Designing a minibinder for a TlpA family disulfide reductase

This site on a gammaproteobacterial TlpA family protein disulfide reductase is made mostly of loops, which mix greasy side chains, charges and exposed backbone. A binder must cover the nonpolar parts without leaving polar groups stranded. Every structure and outcome here is a computed prediction, not a laboratory measurement.

Target: MKIFLILVCVLLNSVTHADRLLDPMPRTMSAHEYNLPDLAGKKHKLSDLKGKFVLINFWATSCTICRAELTTLQDMYDQLRHDSEFEIVAIHAGDDLQGVEELLALSPVSYAMLMDMDLELGHWGIPTLPTTYLITPDGMFSYRALGTRVWNAPNMIDFMHQIFDDYHANKAN

Starting binder: QYPFLKNMEPDDRKFAERFLELARRAIAGDTSDEVFDFFFSPENQKRKLEIYKKYGGPLINILQ

Replacements are always in the 64-residue binder, and each variant is compared with the parent, the best design so far.

Q: If the parent acquires Asp30→Ala and Asp33→Glu, which way does predicted binding move?

A: Sharply downward. Loop position 30 only grazes target Arg144 either way. On helix 3, Glu33 keeps the charge but loses the salt bridge to target Arg27, suggesting that geometry matters too. Binder Thr31 also leaves target Pro26.

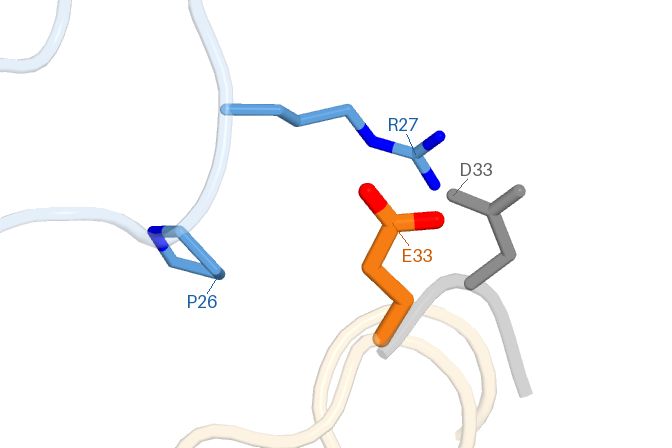
Asp33→Glu near target Pro26 and Arg27, with the old side chain gray, the new one orange and target residues blue. Only one of the repeated predictions is pictured each time, with dashes for its possible hydrogen bonds; the text counts only contacts that most of the models share.

Q: How do Phe39→Arg and Gln45→Lys alter recognition of the target?

A: Predicted recognition worsens greatly, and no reliable pose emerges. In the parent, Phe39 on helix 3 covers target Gly125 and Pro127, while Gln45 on helix 4 hydrogen-bonds to target Gly122's backbone. Positive charges may suit these uncharged contacts poorly.

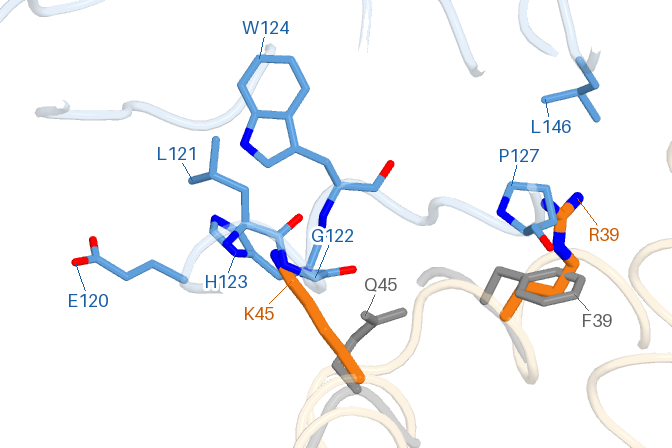
Phe39→Arg and Gln45→Lys, overlaid on the parent's pose, near target Gly122, His123 and Pro127.

Q: Would swapping in Phe39→Tyr and Tyr52→Phe be an upgrade?

A: No, a major predicted downgrade, with the binder's placement uncertain. One ring gains a hydroxyl; the other, which lies against target Leu119 in the parent, loses one. Either small change could be responsible.

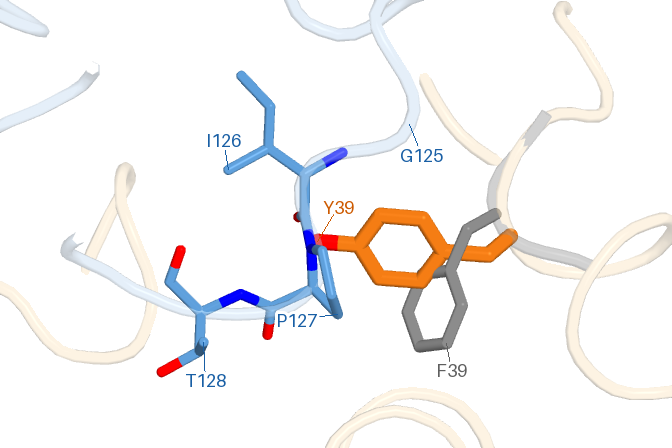
Phe39→Tyr, overlaid on the parent's pose, beside target Gly125 and Pro127.

Q: Do Ala26→Gln and Leu63→Lys improve or worsen binding?

A: They worsen predicted binding severely, leaving no trustworthy pose. Ala26 on helix 2 brushes target Leu146, and Leu63's backbone hydrogen-bonds to target Thr128. Long polar side chains might crowd either spot.

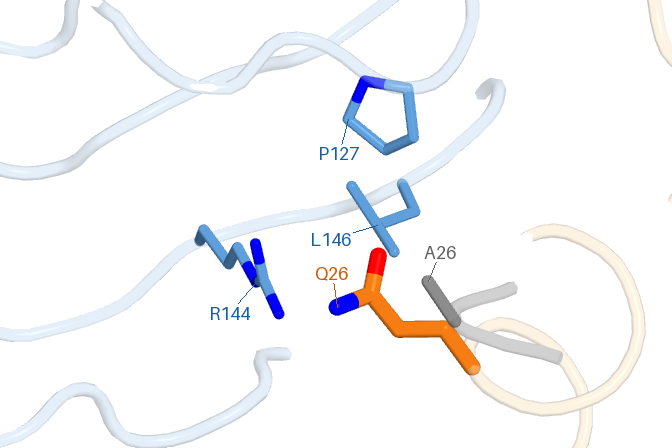
Ala26→Gln near target Pro127, Arg144 and Leu146.

Q: Imagine the parent with Asp33→Thr and Phe39→Ile. How does affinity compare?

A: Predicted affinity is far lower, and the docking is unresolved. Threonine cannot form a salt bridge with target Arg27, and branched isoleucine lacks a flat face to offer target Pro127. Both losses are plausible causes.

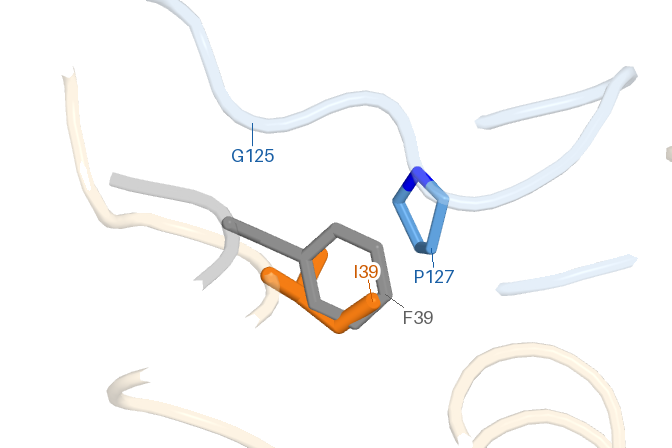
Phe39→Ile beside target Gly125 and Pro127.

Q: Is the variant with Asp30→Trp and Phe40→Leu a stronger binder?

A: No, it is predicted to be much weaker, without a dependable pose. Phe40 on helix 3 nestles among target Met29, Trp124, Gly125 and Phe141. Leucine may underfill that patch, or tryptophan may be too bulky near target Arg144.

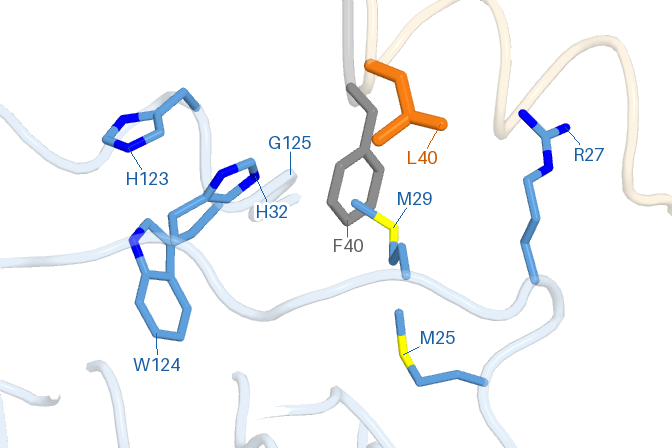
Phe40→Leu, overlaid on the parent's pose, near target Met29, Trp124 and Gly125.

Q: Where do Phe36→Leu and Leu49→Ala send predicted binding?

A: Steeply down. On helix 3, Leu36 still meets target Met25 and Pro26 but no longer Arg27 or Met29. On helix 4, Ala49 falls short of target Leu119. Binder Asp33 and Asp37 lose their salt bridges, so the Phe36 ring may help position target Arg27.

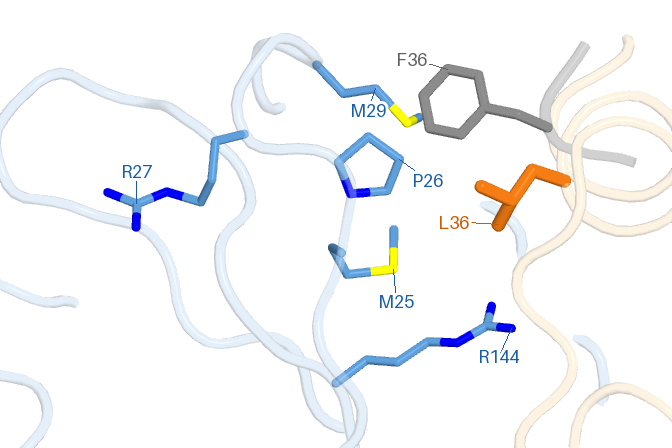
Phe36→Leu beside target Met25, Pro26, Arg27 and Met29.

Q: What do Phe19→Asn and Leu49→Ile do to recognition?

A: Predicted recognition is essentially unchanged, so the parent stays. Position 19 on helix 2 gives up target Pro127, while Ile49 preserves the contact with target Leu119. Binder Ala26 now meets the proline, and new backbone hydrogen bonds may also compensate.

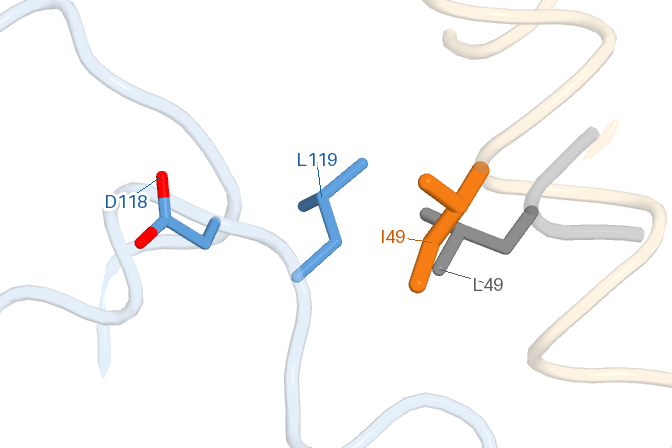
Leu49→Ile beside target Asp118 and Leu119.

Q: Suppose helix 5 takes Asn61→Leu and Ile62→Ala. Is that an upgrade?

A: Yes, a predicted upgrade, and both are carried forward. Position 61 trades a hydrogen bond with target Ser62 for packing against target Cys63 and Leu129. Position 62 has no lasting contact before or after, so nonpolar burial by Leu61 is the likelier explanation.

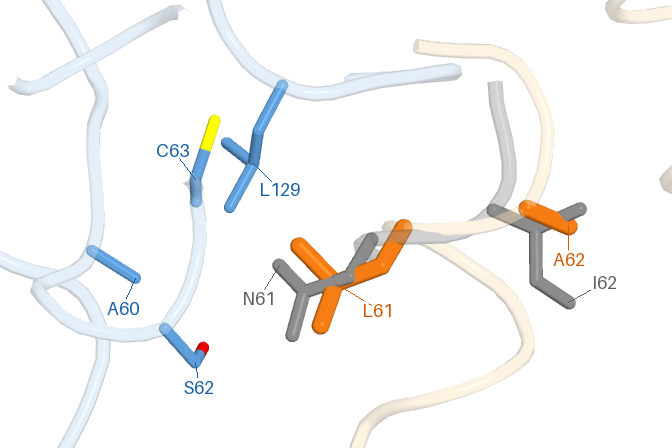
Asn61→Leu and Ile62→Ala near target Ser62, Cys63 and Leu129.

Q: Do Gln45→Asn and Gly57→Ile help or hurt binding?

A: They help in the prediction, and both join the parent. Shorter Asn45 stays against target Gly122 and His123 but drops a hydrogen bond to the latter's backbone. Position 57 has no persistent contact, though replacing glycine might steady helix 5. Elsewhere, binder Phe40 gains target Tyr133 and binder Ala26 gains target Pro127.

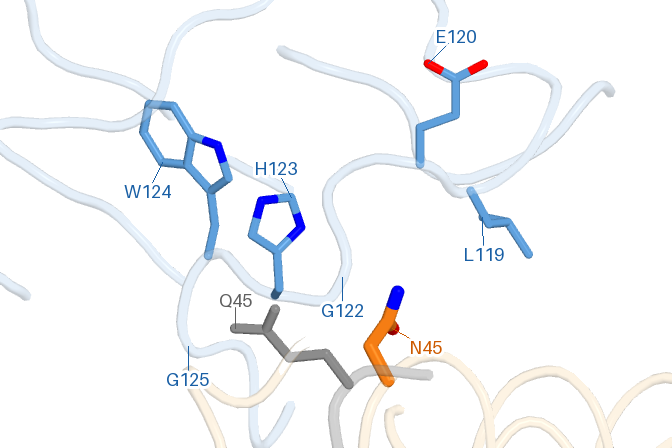
Gln45→Asn beside target Gly122 and His123.

Q: How would affinity compare with Asp37→Ser and Asn45→Thr?

A: It is predicted to be lower. Thr45 retains the packing on target Gly122 and His123. Neutral Ser37 forfeits its salt bridge to target Arg27, and binder Asp33's goes too, making lost charge pairing the likelier cause.

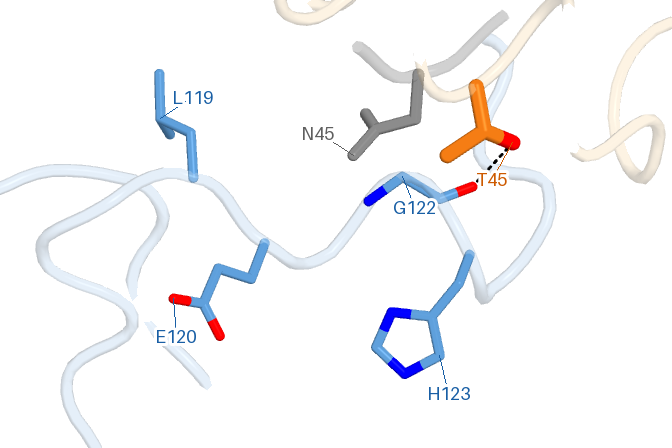
Asn45→Thr beside target Gly122 and His123.

Q: Does the variant with Lys48→Ile and Ile60→Phe bind more strongly?

A: No, it is expected to bind about as well, and is not kept. On helix 4, position 48 loses only a glancing touch with target Gly122. On helix 5, Phe60 exchanges target Ile126 for Leu119 and Leu121 while keeping its backbone hydrogen bond to target Leu129, apparently an even trade.

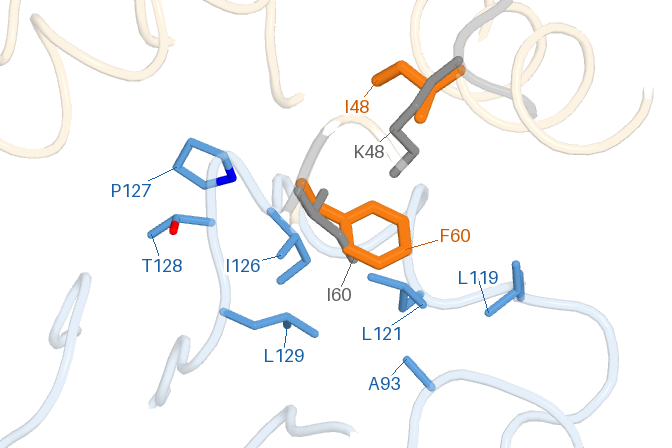
Ile60→Phe and Lys48→Ile near target Leu119, Leu121, Ile126 and Leu129.

Q: With Leu49→Val and Ile60→Leu, which direction does predicted binding take?

A: Upward, and this variant becomes the parent. Val49 shifts from target Leu119 to Gly122 and His123. Leu60 gives up target Thr128 for Leu121, retaining Ile126 and Leu129. Binder Lys48 hydrogen-bonds to target Gly122's backbone, and binder Phe40 reaches target Met25. Together, the new shapes may seat the helices more snugly.

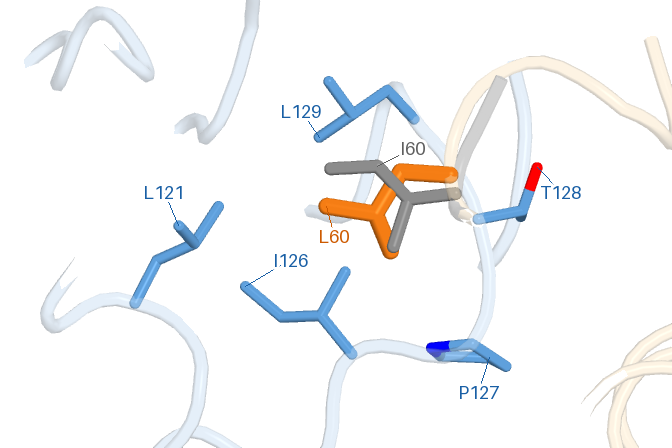
Ile60→Leu among target Leu121, Ile126 and Leu129.

Q: How does recognition respond to Lys48→Arg and Leu61→Tyr?

A: It deteriorates sharply in the model. Arg48 loses the hydrogen bond to target Gly122. Tyr61 keeps target Cys63 and Leu129 and adds a hydrogen bond to Ser62. The larger side chains may displace helix 4, since binder Asn45 and Val49 also shed contacts.

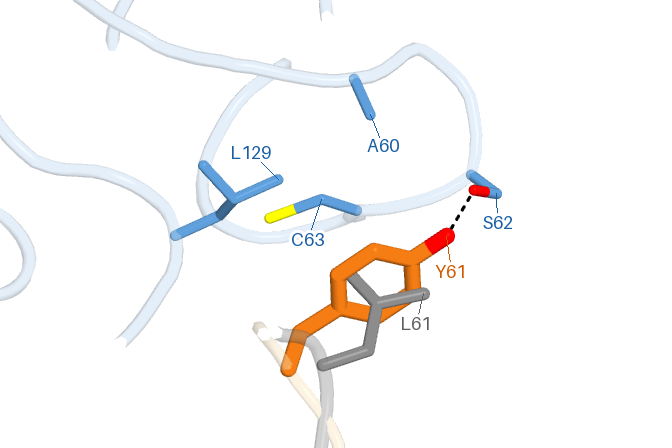
Leu61→Tyr beside target Ser62, Cys63 and Leu129.

Q: Would Phe19→Leu and Lys53→Ile upgrade binding?

A: No, the prediction is a wash, and the parent stands. Leu19 only skims target Pro127, and Ile53 on helix 4 loosens lysine's contact with target Asp118. Both positions seem peripheral, consistent with the tolerated Asn19.

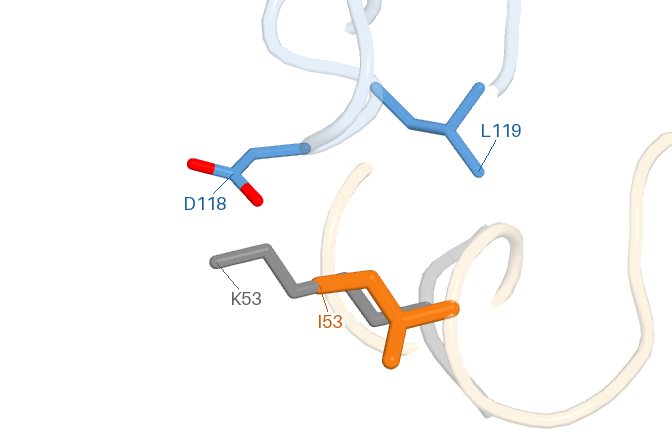
Lys53→Ile near target Asp118 and Leu119.

Q: Do Thr31→Tyr and Leu60→Met strengthen or weaken the binder's hold on the target?

A: They are predicted to weaken it. Tyr31 stays on target Pro26 and adds a hydrogen bond to target Asp23. Met60 keeps target Leu129 but abandons Leu121 and Ile126 for Thr128, and binder Lys48 leaves target Gly122. Poorer filling of that hydrophobic patch may outweigh the new bond.

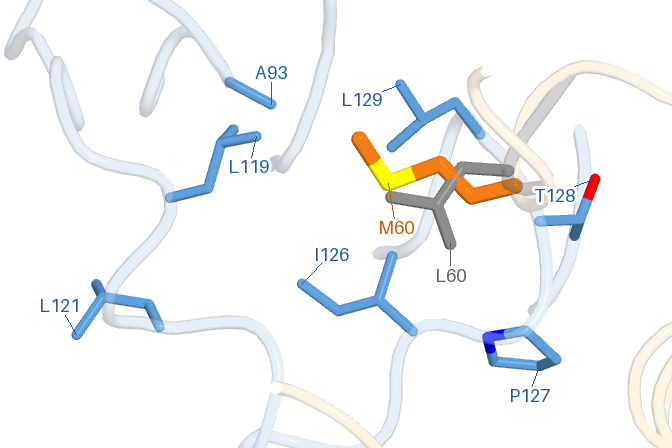
Leu60→Met near target Leu121, Ile126, Thr128 and Leu129.

The best design carries Gln45→Asn, Leu49→Val, Gly57→Ile, Ile60→Leu, Asn61→Leu and Ile62→Ala. It is predicted to bind far better than the start, with a confidently modelled interface.

Final binder: QYPFLKNMEPDDRKFAERFLELARRAIAGDTSDEVFDFFFSPENNKRKVEIYKKYGIPLLLALQ

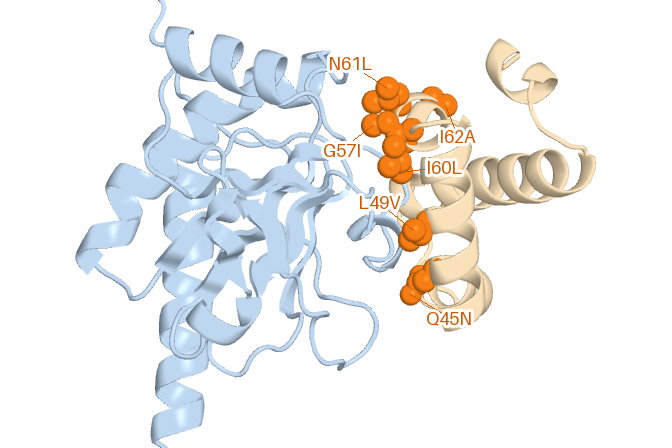
The final complex, with the target pale blue, the binder pale orange and side chains that differ from the start as orange spheres.

Because replacements came in pairs, individual preferences are inferences. On binder helix 3, the predictions favor phenylalanines at 36, 39 and 40, covering target Pro26, Met29, Trp124, Gly125 and Pro127, with aspartates at 33 and 37 pairing with target Arg27. On helix 4, they favor compact Asn45 and Val49 against target Gly122 and His123. On helix 5, they favor leucines at 60 and 61 for target Cys63, Leu121, Ile126 and Leu129. Binder positions 19 and 53 appear forgiving.

The predictions argue against replacing the helix 3 rings, disturbing the salt bridges to target Arg27, or enlarging binder positions 31 and 61 for an extra hydrogen bond at the risk of existing packing.